# Substitutions in a helical minibinder against CheW

The target was the purine-binding chemotaxis protein CheW from Sporomusaceae, and the starting design was a minibinder of 75 residues.

Target sequence: MVEGSLRSDTILSQIGSRSQAEKIVEIDEKMINFLVFQLGKYLFAFHGSQAREILPFTGITWIPGATALIPGVINVRGDVAAVLDLKQVLSISETGRGVTGGFFVMVREGDGRNGILVDNIVDVVDVPVSANVQLLPTMDERFRRFASSQFEYENKMVTVLDVVWIIEKVNS

Starting binder sequence: SEEEKIEEVVERFLEYVRDVAPEAKDVVGDDPENKIELLWILLRNFLANNPEFDLSRDELEEVKRRIIERVRRAQ

Structure prediction before any mutation:
């Protein structure tokens, strides 16, 4: 089995694997565009279609009665938008950048205007559908409520978040 | 009842707005659309702090309608 089988069985195994891989590639030519961003040590993504634009941090106007989740507002070219602090939504307590630097991801969806505060924009990537997998049982429980899928980026796990769901369910 | 819930949300929200609206003046200015947007941002803050109301989409729309009516009468 080992030596004669190595040449024969290995070739057959690789032929089967190659054929399966070729089928997967042909089926998964569809790509999903993701905006990958960082909150603390964790990587997350929104569907690229959900982002209207990305703005560097310029400060937040605090409003009284603000929650940790919605700390204030910003003015974008004359239009007022709510700021959603995604680290607070996900209970990510501390990490390098905080709110002193970072970016706003302006959301395309829904009534009203919303800017999601994130620590850093990492990349915009196209990911094959087959690589965008169901949530792993070992994922951080804090994120599961808002997560829809996961994929691997540079040997790190990225959690895809449903931004519309987050905006609507911040109060629950 | 649904009616009692809606009216309670509206009344408590408008009290909350009186406490917070003056301090957003510099960002909002006098633009009526920005003032309305601020109301909806504040409503989301209010509801996030009062999850027991658990408004349906239809209930939320009725709350918004009554808020606009109340605000315009007070002006």
């Amino acid at each position: 089995m080992v030596e004669g089988s190595l040449r024969s069985d290995t070739i057959l195994s690789q032929i089967g694997s190659r054929s399966q891989a070729e089928k997967i590639v042909e089926i998964d030519e569809k790509m999903i565009n993701f905006l990958v961003f960082q909150l603390g040590k964790y990587l997350f993504a929104f569907h690229g279609s959900q982002a209207r634009e990305i703005l560097p941090f310029t400060g937040i106007t605090w409003i009284p009665g603000a929650t940790a989740l919605i700390p204030g507002v910003i003015n974008v070219r004359g239009d007022v938008a709510a700021v959603l602090d995604l680290k607070q939504v996900l209970s990510i307590s501390e990490t390098g950048r905080g709110v002193t630097g970072g970016f706003f991801v302006m959301v395309r969806e829904g009534d009203g205007r919303n800017g999601i505060l994130v620590d850093n924009i990492v990349d915009v990537v196209d990911v094959p559908v087959s690589a965008n997998v169901q949530l792993l049982p070992t994922m951080d429980e804090r994120f599961r409520r808002f997560a829809s899928s996961q994929f691997e980026y540079e040997n790190k796990m990225v959690t895809v978040l449903d931004v519309v769901w987050i905006i609507e369910k911040v109060n629950s | 009842s649904e009616e009692e819930k809606i009216e309670e949300v509206v009344e408590r929200f408008l009290e909350y707005v009186r406490d917070v609206a003056p301090e957003a003046k510099d960002v909002v200015g006098d633009d009526p659309e920005n003032k309305i947007e601020l109301l909806w941002i504040l409503l989301r803050n209010f509801l996030a702090n009062n999850p027991e109301f658990d408004l349906s989409r239809d209930e939320l729309e009725e709350v918004k309608r009554r808020i606009i009516e109340r605000v315009r009468r007070a002006q």

The site on CheW combined nonpolar strand residues, including V73, V80 and A82, with a loop around P64 and a more polar stretch from D111 to N114. Binder helix 1 lay against the loop, while helix 2 crossed the strands and reached the polar stretch.

All structures and binding changes came from computational prediction, with none measured in the laboratory. Each trial was compared with the best design so far, called the template.

## Trial 1: L60Y

The helix 3 substitution L60Y gave a predicted gain and was carried forward. Leucine had made no lasting target contact, whereas tyrosine grazed target D111 and N171, and binder K64 gained a salt bridge to target D111. The longer, hydroxyl-bearing side chain may have suited this polar edge.

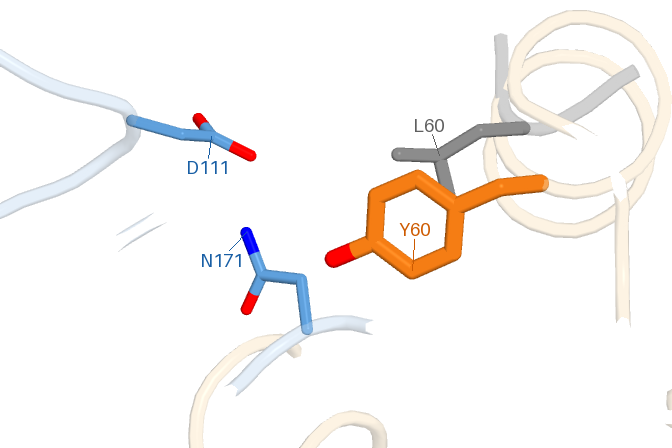
L60Y beside target D111 and N171, with the old side chain gray, the new one orange and target residues blue. Here and below, any dashes link polar atoms that lie close in one sampled model; the text goes by what most predictions agree on, which may be fewer bonds.

## Trial 2: Y16R, V28D, L38A and A48L

Combining Y16R and V28D in helix 1 with L38A and A48L in helix 2 caused a large predicted loss, so the template stood. No reliable binding arrangement emerged. Binder Y16 had hydrogen-bonded to the target P64 backbone, while V28, L38 and A48 had brushed target V80, I63 and T67, respectively. Charge near nonpolar surface may have hurt, but no single substitution could be blamed.

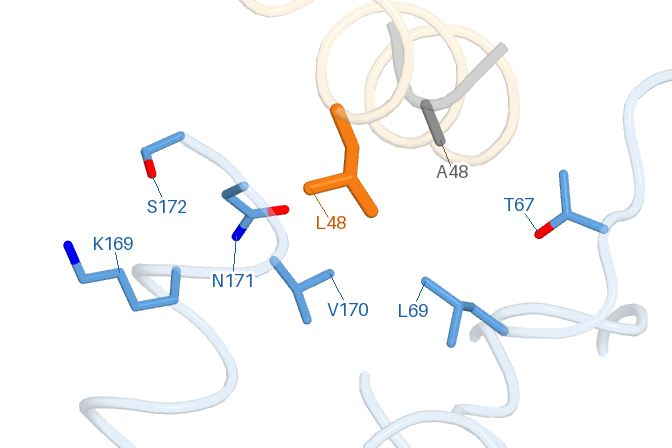
A48L with target T67, L69 and K169 through S172.

## Trial 3: E37Q

E37Q, in helix 2, was predicted to diminish binding and was dropped. Glutamate had rested against target G112 and R113 and hydrogen-bonded to the R113 backbone. Glutamine kept only the packing against R113, suggesting that a neutral amide suited this spot less well than a carboxylate.

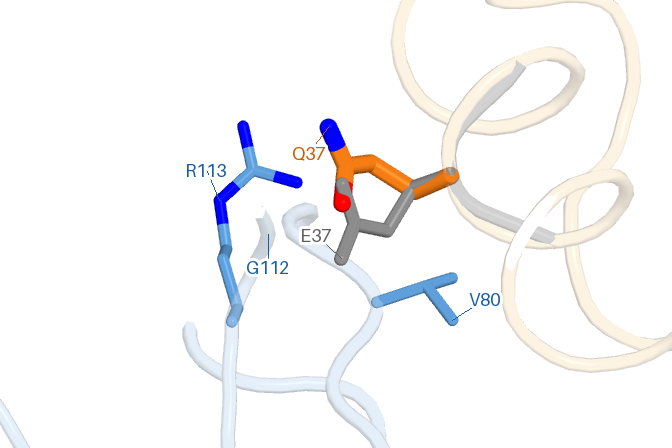
E37Q with target V80, G112 and R113.

## Trial 4: N45V

With N45V in helix 2, predicted binding was essentially unchanged, and the template kept asparagine. That residue had contacted target T67 and I70, hydrogen-bonding to T67 and the I70 backbone. Valine instead lay against target G65 and I70, so nonpolar packing apparently compensated for the lost hydrogen bonds.

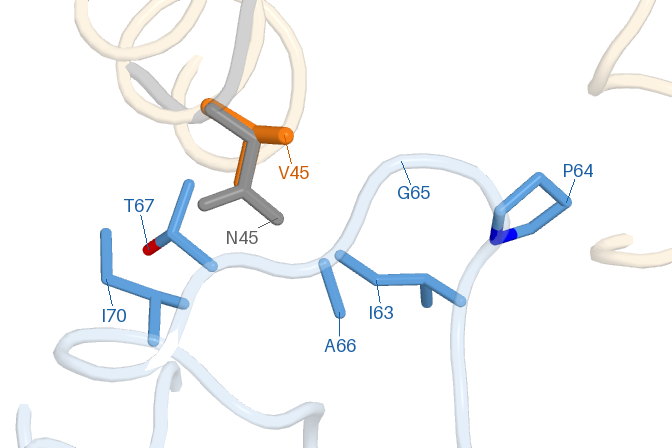
N45V with target I63 through T67 and I70.

## Trial 5: E15A

The helix 1 variant E15A came out ahead in the prediction and became the template. Neither side chain made sustained contact with CheW, so contacts did not explain the gain. Alanine's preference for helices was one possible contribution.

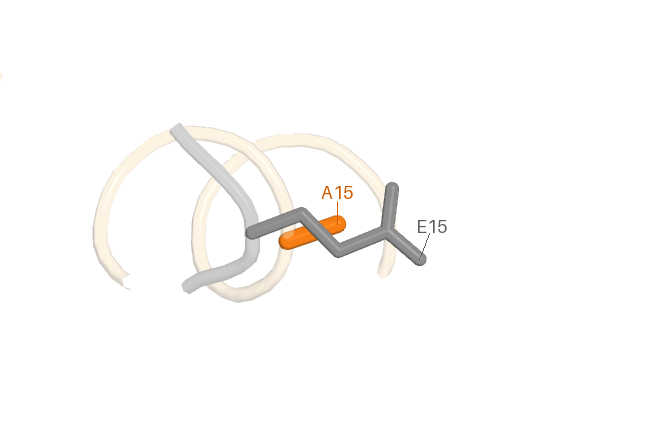
E15A, with no target residue close enough to show.

## Trial 6: E23F, I41V, R57K and K64P

Predicted binding was much weaker with E23F, I41V, R57K and K64P, and the set was discarded. In helix 1, F23 settled against target P64, but in helix 2 the shorter V41 lost target A82 while keeping V73. In helix 3, K57 lacked arginine's salt bridge to target D111, and the new proline lost lysine's slight contact there. Proline may also have distorted the helix, though these effects could not be separated.

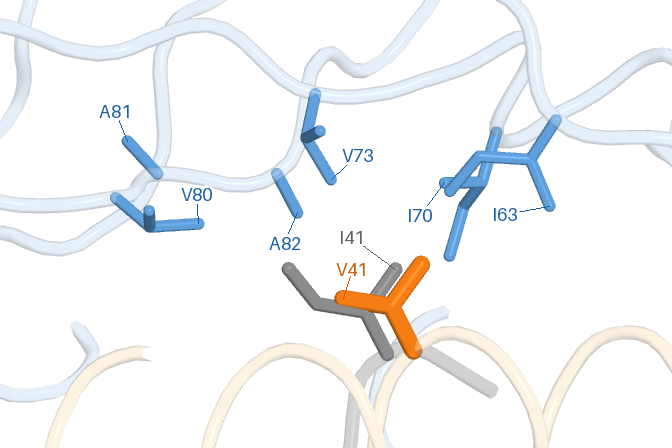
I41V with target residues including V73, V80 and A82.

## Trial 7: R44S

R44S in helix 2 produced a large predicted loss and was rejected. Arginine had lain against target I70 and N171 and hydrogen-bonded to target N114 and N171. With serine, the binder could not be placed reliably, probably because so short a side chain could replace neither arginine's packing nor its polar reach.

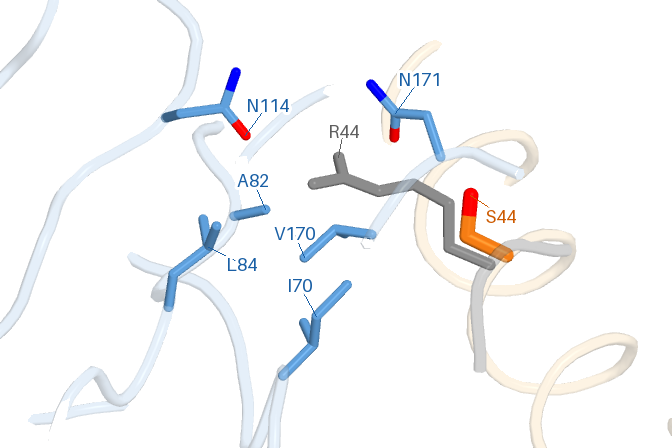
R44S with target residues including I70, N114 and N171.

## Trial 8: E37Q

Repeated on the template carrying A15, E37Q came out far behind in the prediction and was not kept. Glutamine preserved the hydrogen bond to the target R113 backbone this time, but again lost target G112. Binder N45 also lost its hydrogen bonds to target T67 and I70. The two E37Q trials suggested that glutamate's charge or fit mattered beyond its backbone bond.

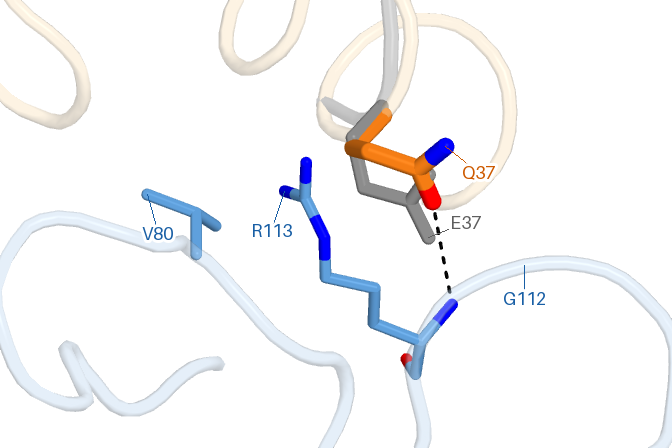
E37Q beside target V80, G112 and R113.

## Trial 9: E33D, E37R, R44S and V71A

The variant with E33D, E37R and R44S in helix 2 and V71A in helix 3 was expected to be a much weaker binder and was set aside. It yielded no dependable complex. R44S alone had already been damaging, and E37R may have added repulsion near target R113. Binder E33 had only skimmed that arginine, and V71 had lacked any regular target contact.

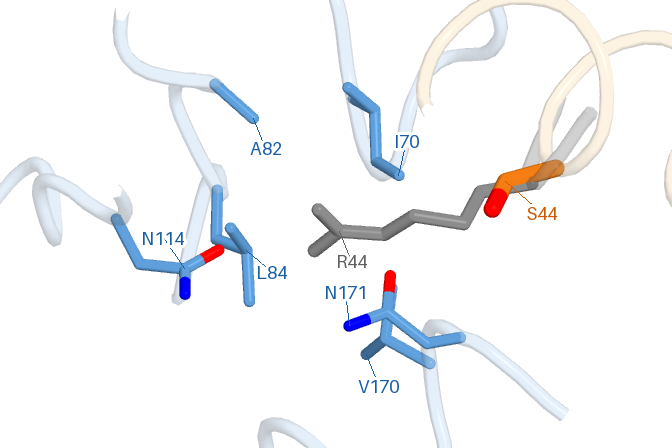
R44S with target I70, A82, L84, N114, V170 and N171.

## Trial 10: D54G

D54G, in a binder loop, was predicted to diminish binding, leaving the template unchanged. Neither residue consistently touched CheW, yet binder N45 lost its contacts with target T67 and its bond to the target I70 backbone. A more flexible loop may have shifted helix 2.

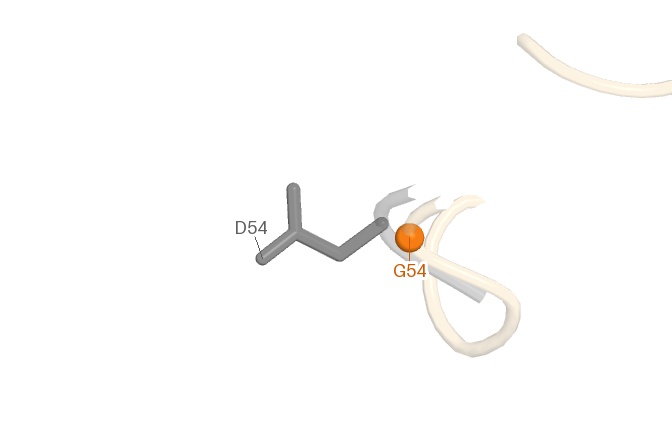
D54G, with no target residue near enough to draw.

## Trial 11: E23Y, A24L, N45V and R73A

Together, E23Y, A24L, N45V and R73A were predicted to boost binding, and all entered the template. In helix 1, Y23 pressed against target P64, which glutamate had only grazed, and L24 lightly touched target T61 through I63. Binder V45 gave up asparagine's hydrogen bonds but stayed against target A66 and I70, while position 73 in helix 3 remained outside the interface.

Binder V27 also gained packing against target V73 and a backbone hydrogen bond to target N75. Broader nonpolar coverage plausibly helped, although the credit belonged to the group.

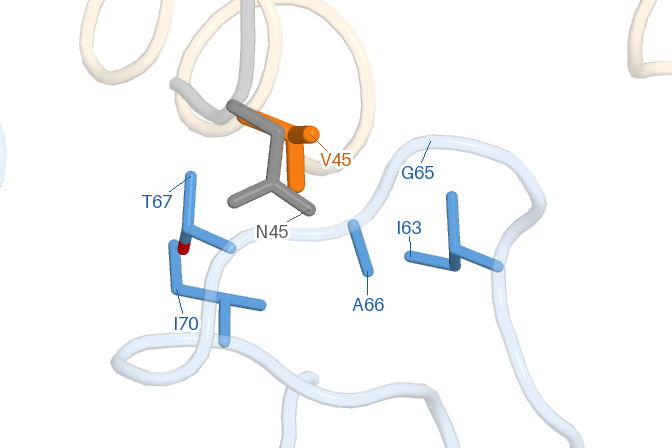
N45V with target I63, G65, A66, T67 and I70.

## Trial 12: N34Y

A large predicted loss followed N34Y in helix 2, so asparagine stayed. It had hydrogen-bonded to the backbone of target G78 and V80 and nestled against D79 and V80. Tyrosine held no stable contact, and binder I41 and L42 lost target V73 and I63, respectively. The ring was probably too bulky for a place suited to a small amide.

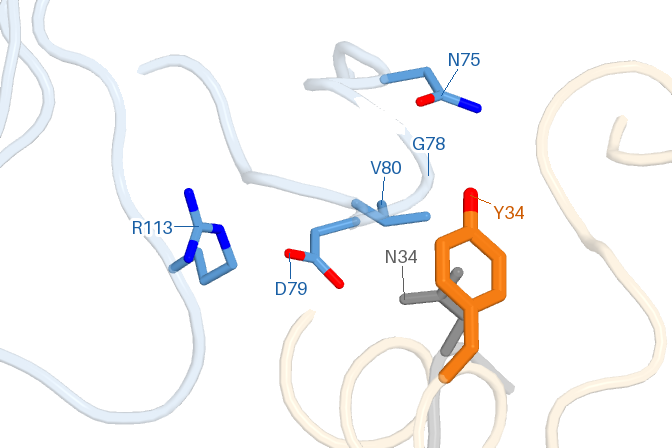
N34Y with target N75, G78, D79, V80 and R113.

## Trial 13: N34S, L42K, R44E and V45E

The helix 2 set N34S, L42K, R44E and V45E came out far behind in the prediction and was discarded. Its placement on CheW was uncertain. The set replaced the hydrogen-bonding N34 and R44 and put charges where binder L42 and V45 had covered target I63, A66 and I70. Any of these changes could have contributed.

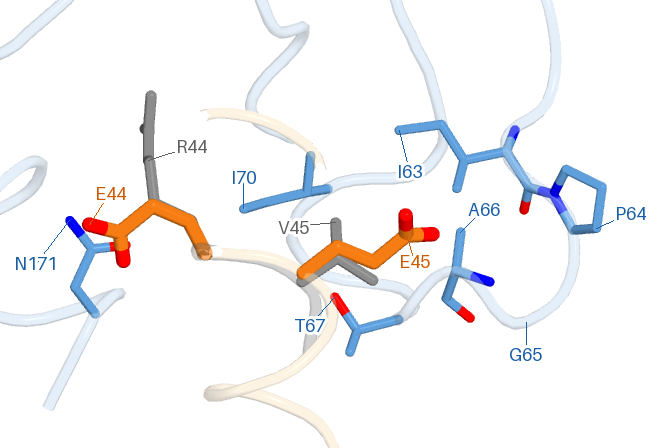
R44E and V45E, laid onto the earlier design's pose, with target I63 through T67, I70 and N171.

## Trial 14: A48G

Predicted binding was stronger with A48G in helix 2, which was carried forward. Both residues only brushed target T67, but binder V45 gained contact with target I63. Removing the methyl group may have let the helix settle closer, despite glycine's usual cost to helix stability.

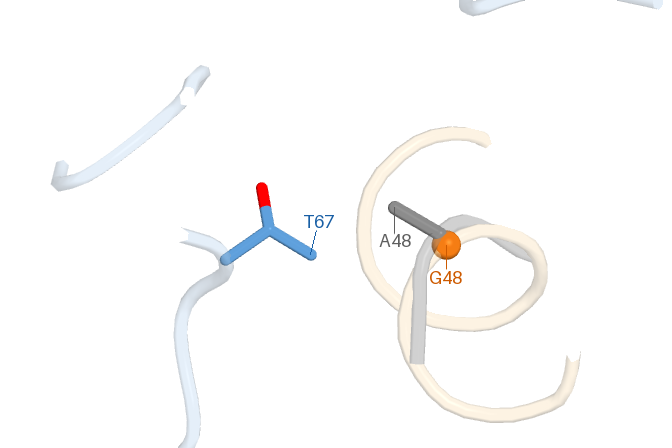
A48G beside target T67.

## Trial 15: N34T

N34T gave a predicted loss and was not adopted. Threonine kept the hydrogen bond to the target G78 backbone and the packing against V80, but lost asparagine's bonds to the target V80 backbone and R113. A short hydroxyl side chain seemed to replace only part of the amide's network.

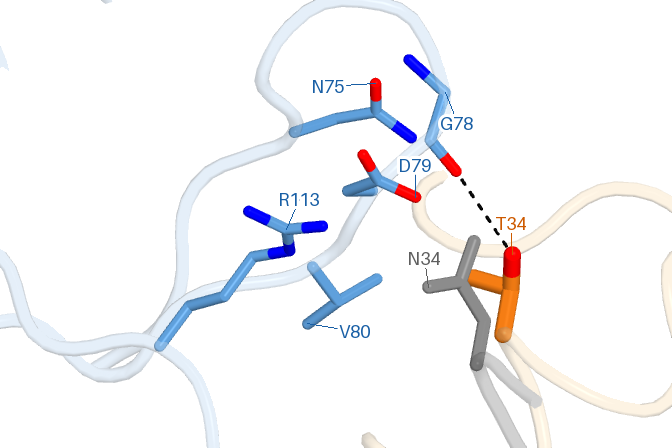
N34T with target N75, G78, D79, V80 and R113.

## Trial 16: Y60L

The reversion Y60L left predicted binding about the same, and the template retained tyrosine. Leucine gave up the faint contacts with target D111 and N171. The benefit seen in trial 1 therefore appeared to depend on the surrounding sequence.

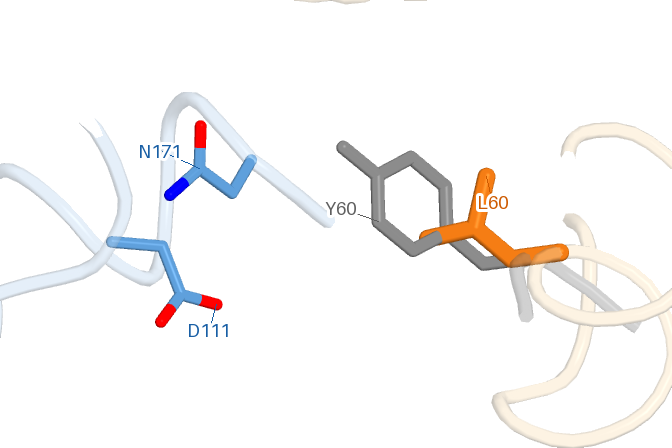
Y60L beside target D111 and N171.

## Trial 17: V45A

The V45A variant was expected to be a weaker binder, so valine remained. Valine had covered target I63, A66 and I70, whereas alanine scarcely reached I70. Binder N49 gained contacts with target T67, but binder Y16 lost its bond to the target P64 backbone. Alanine was probably too small for a space that valine or asparagine could fill.

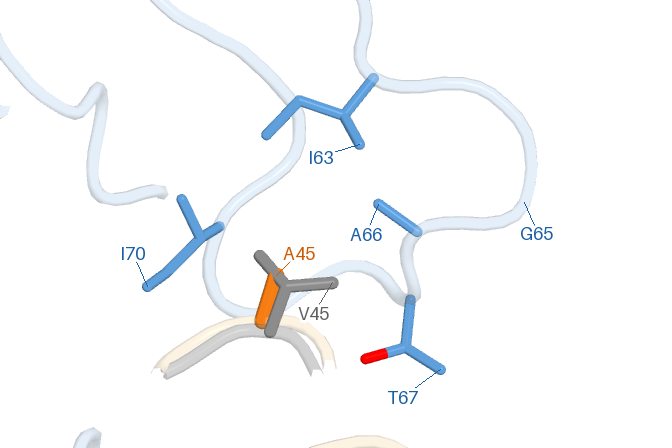
V45A with target I63, G65, A66, T67 and I70.

## What the predictions favored

The best design was the template from trial 14, carrying E15A, E23Y, A24L, N45V, A48G, L60Y and R73A. Its predicted binding was much stronger than that of the starting design, and its interface was modelled with confidence.

Final binder sequence: SEEEKIEEVVERFLAYVRDVAPYLKDVVGDDPENKIELLWILLRVFLGNNPEFDLSRDEYEEVKRRIIERVRAAQ

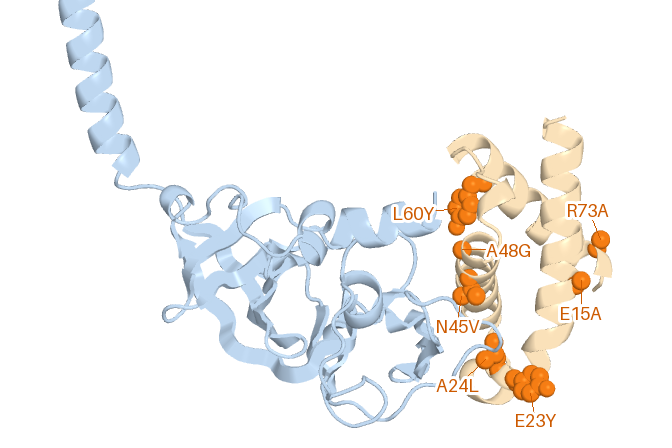
The final complex, with the target pale blue, the binder pale orange and side chains that differ from the start as orange spheres.

The predictions favored specific polar side chains on binder helix 2: asparagine at 34 for the backbone of target G78 and V80, glutamate at 37 beside target G112 and R113, and arginine at 44 reaching target N114. Alongside them, nonpolar I41, L42 and V45 covered the target patch formed by I63, I70, V73 and A82. Position 45 did better with valine than alanine, and glycine was preferred to alanine at 48.

On helix 1, the favored design placed Y16, V20 and Y23 around target P64, with L24, V27 and V28 extending the nonpolar surface over target I63, V73 and V80, although none of these was tested alone. The predictions argued against a bulky or shortened residue at 34, a neutral amide at 37 and truncation at 44. Less directly, the combined trials cautioned against charges on the nonpolar face and proline within a helix.